The target was an FHA domain containing protein from the TACK group.

Target sequence: MEVPRREEIYEGIHVRAEEKRARLLGPNGLTIELELGVRAFGRRDFVGYVPEEDLDYISRRHFEIKGTKEGYFIRDLGSLNGTWVNGNRIGREFVKLVNGAVIDVAEVARLRFSYESEDLGVPEI

Starting nanobody, numbered sequentially rather than by an antibody scheme: DVQLVESGGGLVQPGGSLRLSCAASGDISGILRMGWYRQAPGKQRELVATILRRGGTNYADSVKGRFTISRDNAKNTVYLQMNSLRPEDTAVYYCNAGTEYSFGTFIDYWGQGTLVTVSS

Co-folded model of the target and the binder:
Amino acid sequence: MEVPRREEIYEGIHVRAEEKRARLLGPNGLTIELELGVRAFGRRDFVGYVPEEDLDYISRRHFEIKGTKEGYFIRDLGSLNGTWVNGNRIGREFVKLVNGAVIDVAEVARLRFSYESEDLGVPEI
Amino acid sequence: DVQLVESGGGLVQPGGSLRLSCAASGDISGILRMGWYRQAPGKQRELVATILRRGGTNYADSVKGRFTISRDNAKNTVYLQMNSLRPEDTAVYYCNAGTEYSFGTFIDYWGQGTLVTVSS
Repeated sequence: MEVPRREEIYEGIHVRAEEKRARLLGPNGLTIELELGVRAFGRRDFVGYVPEEDLDYISRRHFEIKGTKEGYFIRDLGSLNGTWVNGNRIGREFVKLVNGAVIDVAEVARLRFSYESEDLGVPEI
Repeated sequence: DVQLVESGGGLVQPGGSLRLSCAASGDISGILRMGWYRQAPGKQRELVATILRRGGTNYADSVKGRFTISRDNAKNTVYLQMNSLRPEDTAVYYCNAGTEYSFGTFIDYWGQGTLVTVSS
């Protein structure tokens, strides 16, 4: 079943573009596929990917991502050591993630947000 | 590369104090965390304290309230103030720097160590 990309095929009938999937790419091969709905992230998500001594800097419930048909949004959950998006510290209100955004978790881990169909590729080394 | 040079070790009586220093040089822009580990004879190396660039700290339970880690960013130097020293604190103390040299890739650098002996 094919879904046309353009929304102008018939008046009054709009066929939405296929919903974009998004993911977080992190240290040492960490990959998190994002879904619609709300998901909290914290220390447990980084076990095995971030040095053990640095995990304590990440709160058990550190930040939250909300996936909607309008896009993905992030907020800090009152973490002790902060969450930054593209260098800007975020608070408890949701802010929209743009493709390629870099999320800094407690100064000990960085995640890259990207849409899979518009993936910016593997981070350059 | 990052070079780490420790100083300040020595012999001290129980209840005494010492201050360790660790100066970092080289390619220091990638340093995320600096800290101290220690290793007593016959034991595994253990974390003592770490400090982040913006000042967040973490301590091993065994040293909380007695040791204080601090950082002078202008000198690229980290300090460990050790108070109320006990014989169990006797160890070689190693400076450590955790770096992210590229996105998502971490490398640890270590100093040569400085000996702290706490003996009556």

All structures and binding effects were computed from models of the complex, not measured.

The first candidate changed the binder's glycine 56 to leucine and came out behind the starting design in the prediction. In CDR2, glycine had only grazed target Tyr57 and Asn81, whereas leucine rested against both. The added contact brought no benefit, suggesting that this position suited a small or flexible residue. The starting design remained the running best.

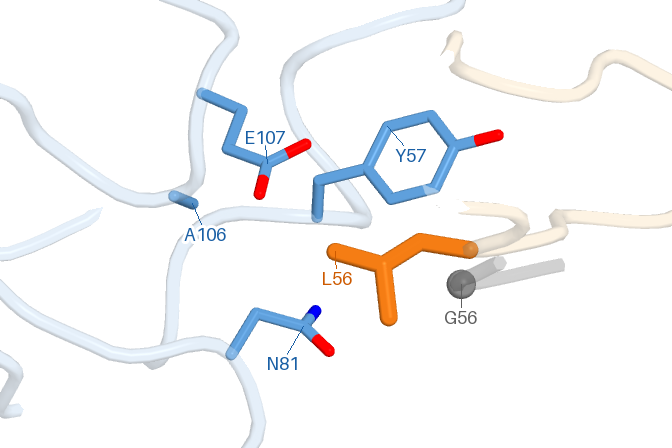
Glycine 56 to leucine, with the old residue in gray, the new in orange, and target residues including Tyr57 and Asn81 in blue. The close-ups each come from a single predicted structure, whose polar contacts are dashed; a bond that most other predictions lack is treated as absent in the text.

With glycine 30 to serine and phenylalanine 106 to tyrosine, the modelled interface improved. Position 30 in CDR1 made no lasting contact either way. In CDR3, Tyr106 kept the ring's contact with target Pro27, though not Pro51, and hydrogen-bonded to the backbone of target Val108. The new hydroxyl plausibly explained the gain, although it was not tested alone. Both mutations were carried forward.

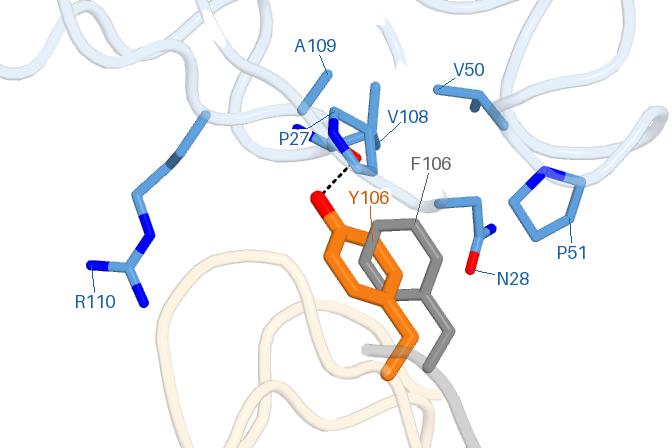
Phenylalanine 106 to tyrosine, beside target Pro27, Pro51 and Val108.

A candidate combining leucine 32 to isoleucine, glycine 98 to arginine and phenylalanine 103 to leucine came out ahead in the prediction. Where glycine had made no steady contact, Arg98 in CDR3 lay against target Pro51 and formed salt bridges with target Glu53 and Asp54. Binder Ile32 stayed peripheral, and Leu103 covered target Arg110, Leu111 and Arg112 as phenylalanine had. The charge pairing probably outweighed a lost hydrogen bond between binder Asn58 and target Asp56, but individual contributions were not separated. All three mutations entered the running best.

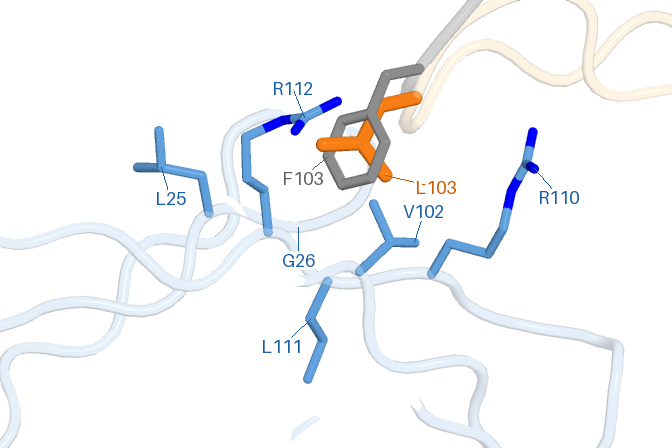
Phenylalanine 103 to leucine, with target Arg110, Leu111 and Arg112.

Together, leucine 52 to isoleucine and glycine 56 to alanine were predicted to be deleterious. Within CDR2, Ile52 still met target Tyr57 and Glu107 but no longer reached Asn81, while Ala56 kept its backbone hydrogen bond to that tyrosine and added packing. Either the altered branching or the loss of glycine could have been responsible, and neither was kept.

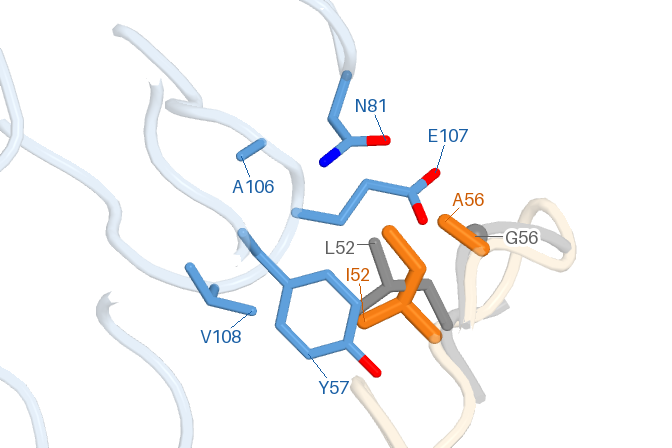
Leucine 52 to isoleucine and glycine 56 to alanine, near target Tyr57, Asn81 and Glu107.

Mutating leucine 52 to phenylalanine made the modelled interface deteriorate sharply. The ring exchanged contact with target Asn81 for Val108. Elsewhere, binder Arg33 and Tyr37 lost their bonds to target Glu53, Thr50 lost its backbone hydrogen bond to target Tyr57, and binder Arg53 approached the like-charged target Arg110. The bulkier residue apparently disturbed more than new polar contacts could repay, and leucine stayed.

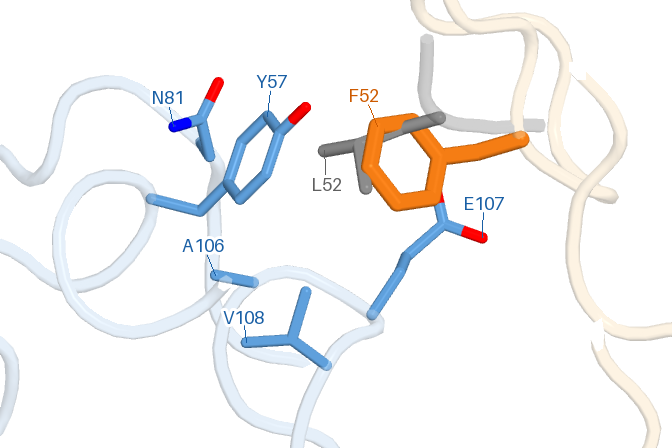
Leucine 52 to phenylalanine, among target Tyr57, Asn81, Glu107 and Val108.

The next candidate carried isoleucine 32 to glutamate, arginine 33 to glycine and arginine 54 to serine, and was expected to be a much weaker binder. It could not be placed reliably on the target and was dropped. Previously, binder Arg33 had paired with target Glu53 and Asp54, and binder Arg54 with target Glu107. Removing both positive charges while adding a negative one probably suited this acidic surface poorly.

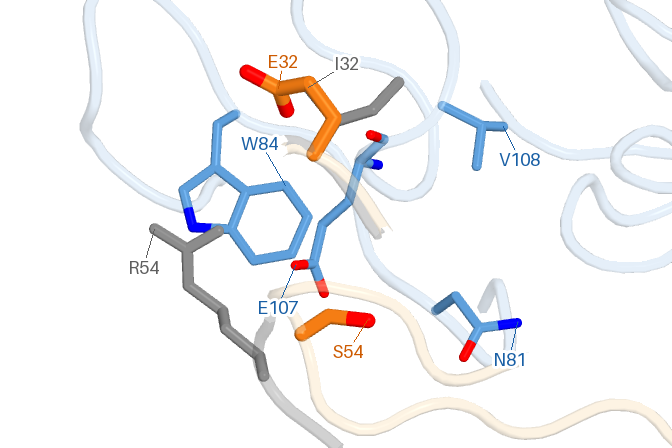
Arginine 54 to serine and isoleucine 32 to glutamate, laid onto the earlier pose near target Trp84, Glu107 and Val108.

Combining asparagine 58 to proline, leucine 103 to arginine and tyrosine 106 to asparagine put the candidate far behind in the prediction. No trustworthy binding arrangement emerged, so only the old contacts offered clues. Proline may have disrupted binder Asn58's hydrogen bonds to target Glu53 and Tyr57, arginine would have faced target Arg110 and Arg112, and asparagine lacked the ring that had covered target Pro27 and Pro51. The running best stood.

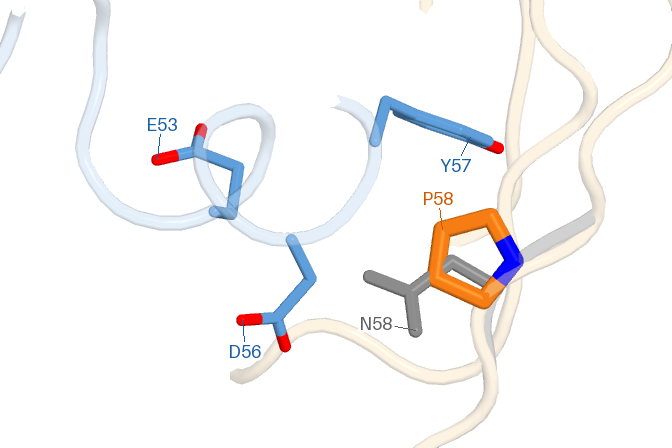
Asparagine 58 to proline, laid onto the earlier pose beside target Glu53, Asp56 and Tyr57.

Arginine 54 to methionine with glycine 56 to methionine was predicted to be strongly deleterious. Binder Met54 still lay against target Trp84 and Glu107 but could not form the salt bridge, and binder Arg53 lost its backbone hydrogen bond to that glutamate. Met56 leaned on target Tyr57 and Asn81, as leucine had there. Lost charge and added bulk may both have mattered, and the pair was discarded.

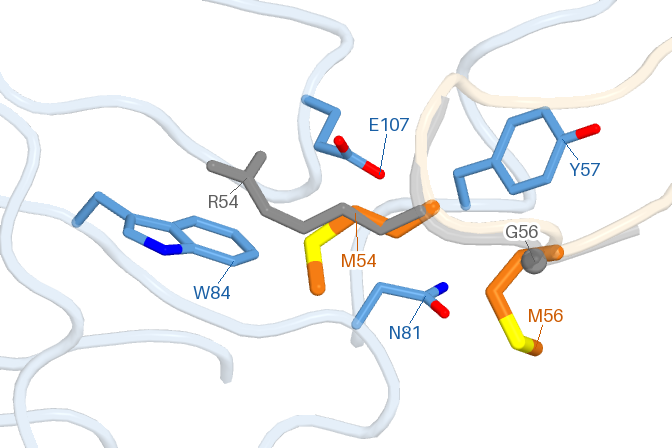
Arginine 54 and glycine 56 each to methionine, with target Tyr57, Asn81, Trp84 and Glu107.

After leucine 52 to arginine and arginine 54 to tyrosine, the modelled interface deteriorated greatly. Binder Arg52 lacked leucine's contact with target Asn81, and Tyr54 reached target Gly87 and Asp104 but gave up the salt bridge to Glu107. The binder shifted, breaking the bonds from its Arg33 and Tyr37 to the target's acidic helix. That displacement was a likely cause, and neither mutation was retained.

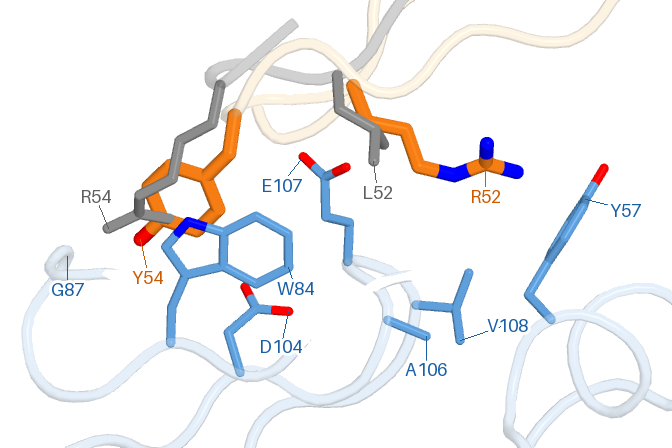
Leucine 52 to arginine and arginine 54 to tyrosine, with the old binder laid onto the new pose near target Tyr57, Trp84 and Glu107.

Changing glutamate 100 to leucine gave a candidate expected to be a stronger binder. This CDR3 position surrendered a salt bridge to target Arg110 but still lay against it and gained a backbone hydrogen bond to it, while binder Ile32 settled onto target Val108. Arginine has a long aliphatic stem, and leucine may have suited it without the cost of desolvating a charge. This candidate became the running best.

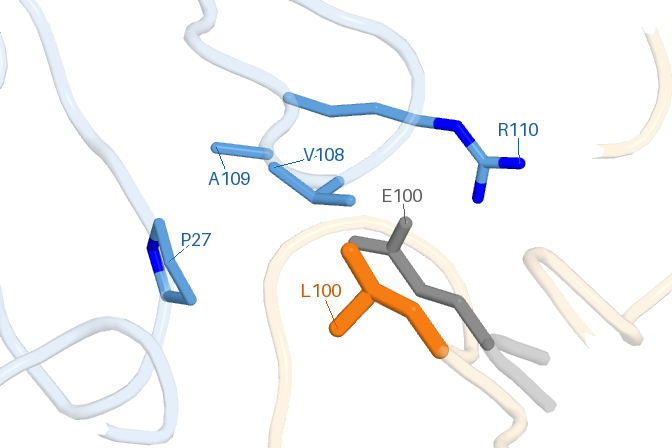
Glutamate 100 to leucine, beside target Val108, Ala109 and Arg110.

Isoleucine 51 to threonine with leucine 100 to proline came out far behind in the prediction. Binder position 51 only brushed target Tyr57 in either form. Pro100, which has no amide hydrogen, lost the backbone bond and most contact with target Arg110, and binder Ile32, Arg53 and Arg98 also lost interactions. Proline seemed the likelier cause, and both mutations were set aside.

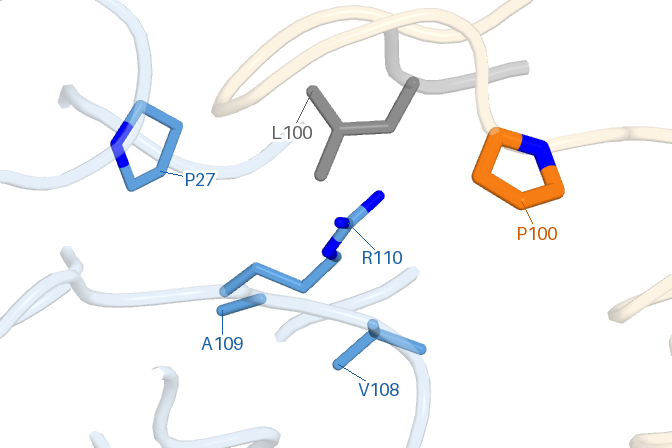
Leucine 100 to proline, near target Pro27, Val108 and Arg110.

A candidate bearing arginine 33 to glycine, leucine 52 to alanine and glycine 56 to histidine was expected to bind far more weakly. Its placement was too uncertain to assign contacts, and it was not pursued. The mutations removed the charge that had paired with target Glu53 and Asp54, shortened the side chain between target Tyr57, Asn81 and Glu107, and added bulk nearby. Any of these could have contributed.

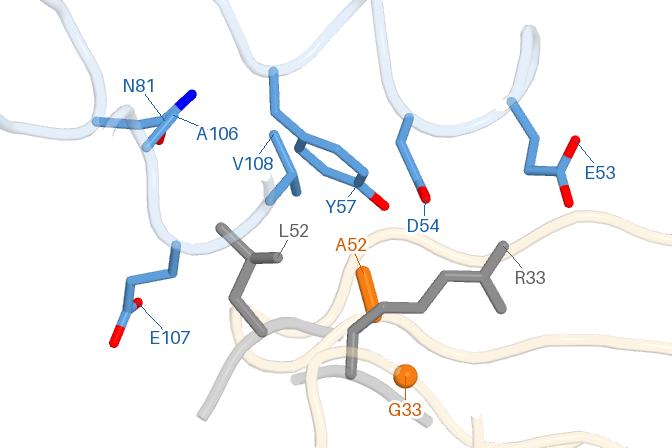
Leucine 52 to alanine and arginine 33 to glycine, with target Glu53, Asp54, Tyr57 and Glu107.

On its own, arginine 98 to histidine was predicted to be deleterious. Histidine still touched target Pro51, but a hydrogen bond to target Asp54 replaced the salt bridges to Glu53 and Asp54. Hydrogen bonds from binder Tyr37 and Gly104 also disappeared, despite gains elsewhere. A shorter, mostly neutral side chain appeared to serve the acidic pair less well, so arginine stayed.

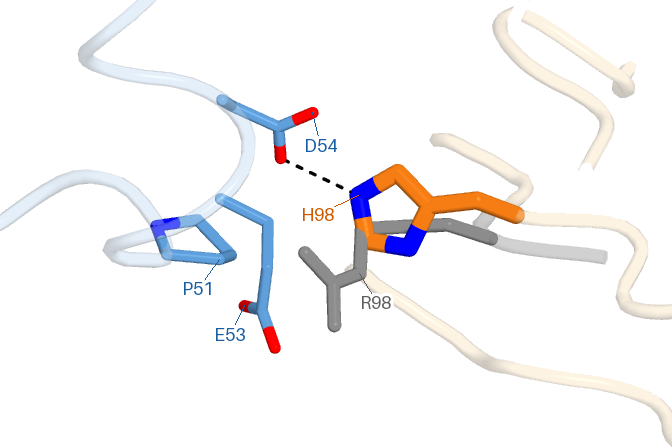
Arginine 98 to histidine, facing target Pro51, Glu53 and Asp54.

With arginine 54 to tyrosine and tyrosine 106 to glutamate, the modelled interface deteriorated severely. Binder Tyr54 preserved the contacts with target Trp84 and Glu107, but binder Glu106 lost target Pro27 and the hydrogen bond to Val108. Packing by binder Ile32, Leu100 and Leu103 also diminished, hinting that the ring at 106 helped organize its neighbors. The candidate was dropped.

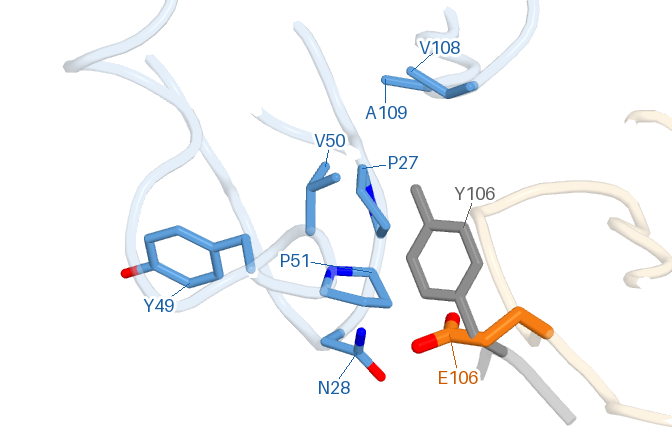
Tyrosine 106 to glutamate, among target Pro27, Pro51 and Val108.

Isoleucine 32 to valine, arginine 53 to phenylalanine and leucine 103 to aspartate were together predicted to be roughly neutral. Binder Phe53 kept the backbone bond to target Glu107, but Val32 withdrew from target Val108, and Asp103 abandoned leucine's contacts with target Leu25 and Arg110 through Arg112. Although binder Arg33 gained packing against target Asp54, the contacts did not explain this tolerance. The running best was unchanged.

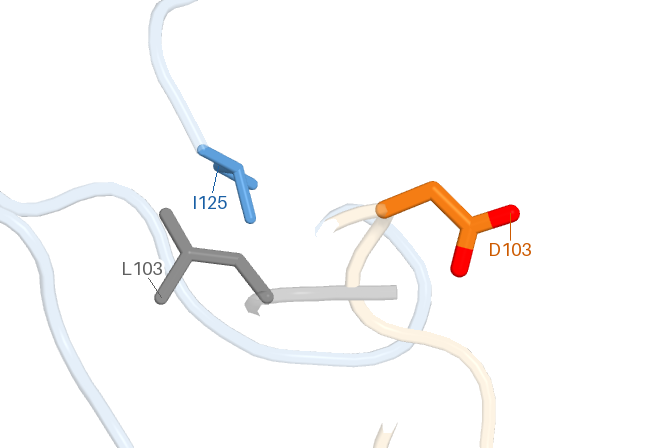
Leucine 103 to aspartate, with target Ile125 and the old binder laid onto the new pose.

Pairing threonine 50 to valine with serine 102 to glutamate left the candidate far behind in the prediction. Valine resembles threonine without its hydroxyl, and this CDR2 position lost its hydrogen bonding to target Tyr57, while binder Leu52 slipped from target Asn81. Position 102 only skimmed target Arg110 before and after, so the missing hydroxyl was the more plausible cause. Neither mutation was adopted.

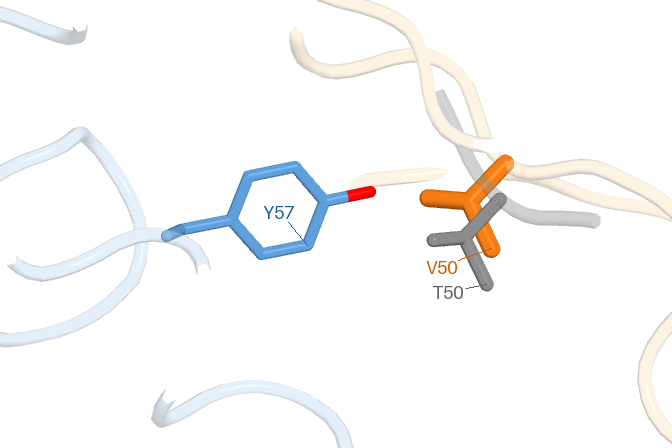
Threonine 50 to valine, beside target Tyr57.

The best design overall carried Ser30, Ile32, Arg98, Leu100, Leu103 and Tyr106, and came out far ahead of the start, with a confidently predicted interface.

Final sequence: DVQLVESGGGLVQPGGSLRLSCAASGDISSIIRMGWYRQAPGKQRELVATILRRGGTNYADSVKGRFTISRDNAKNTVYLQMNSLRPEDTAVYYCNARTLYSLGTYIDYWGQGTLVTVSS

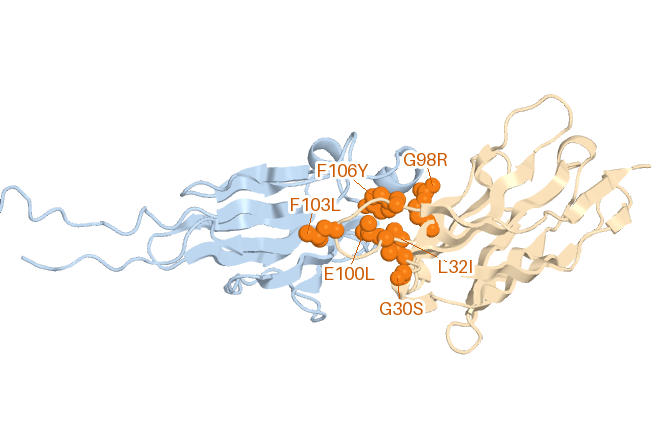
The final complex, with the target in pale blue, the binder in pale orange and the mutated side chains as orange spheres.

For this target, the predictions favored long, positive side chains at binder positions 33 and 98 against target Glu53 and Asp54, supported by framework Tyr37. Around target Tyr57, they favored hydrogen bonding from Thr50 and Asn58, leucine at 52 and glycine at 56, with binder Arg54 reaching target Trp84 and Glu107. In CDR3, they preferred leucine to glutamate at 100 against target Arg110, and a hydroxyl-bearing ring at 106 between target Pro27 and Pro51. Binder positions 32, 53 and 103 appeared more tolerant.

The predictions disfavored extra bulk at 52 or 56 and loss of positive charge facing the acidic helix. On the less certain evidence of combined mutations, they also disfavored proline at 58 or 100 and removal of the hydroxyl at 50 or the ring at 106.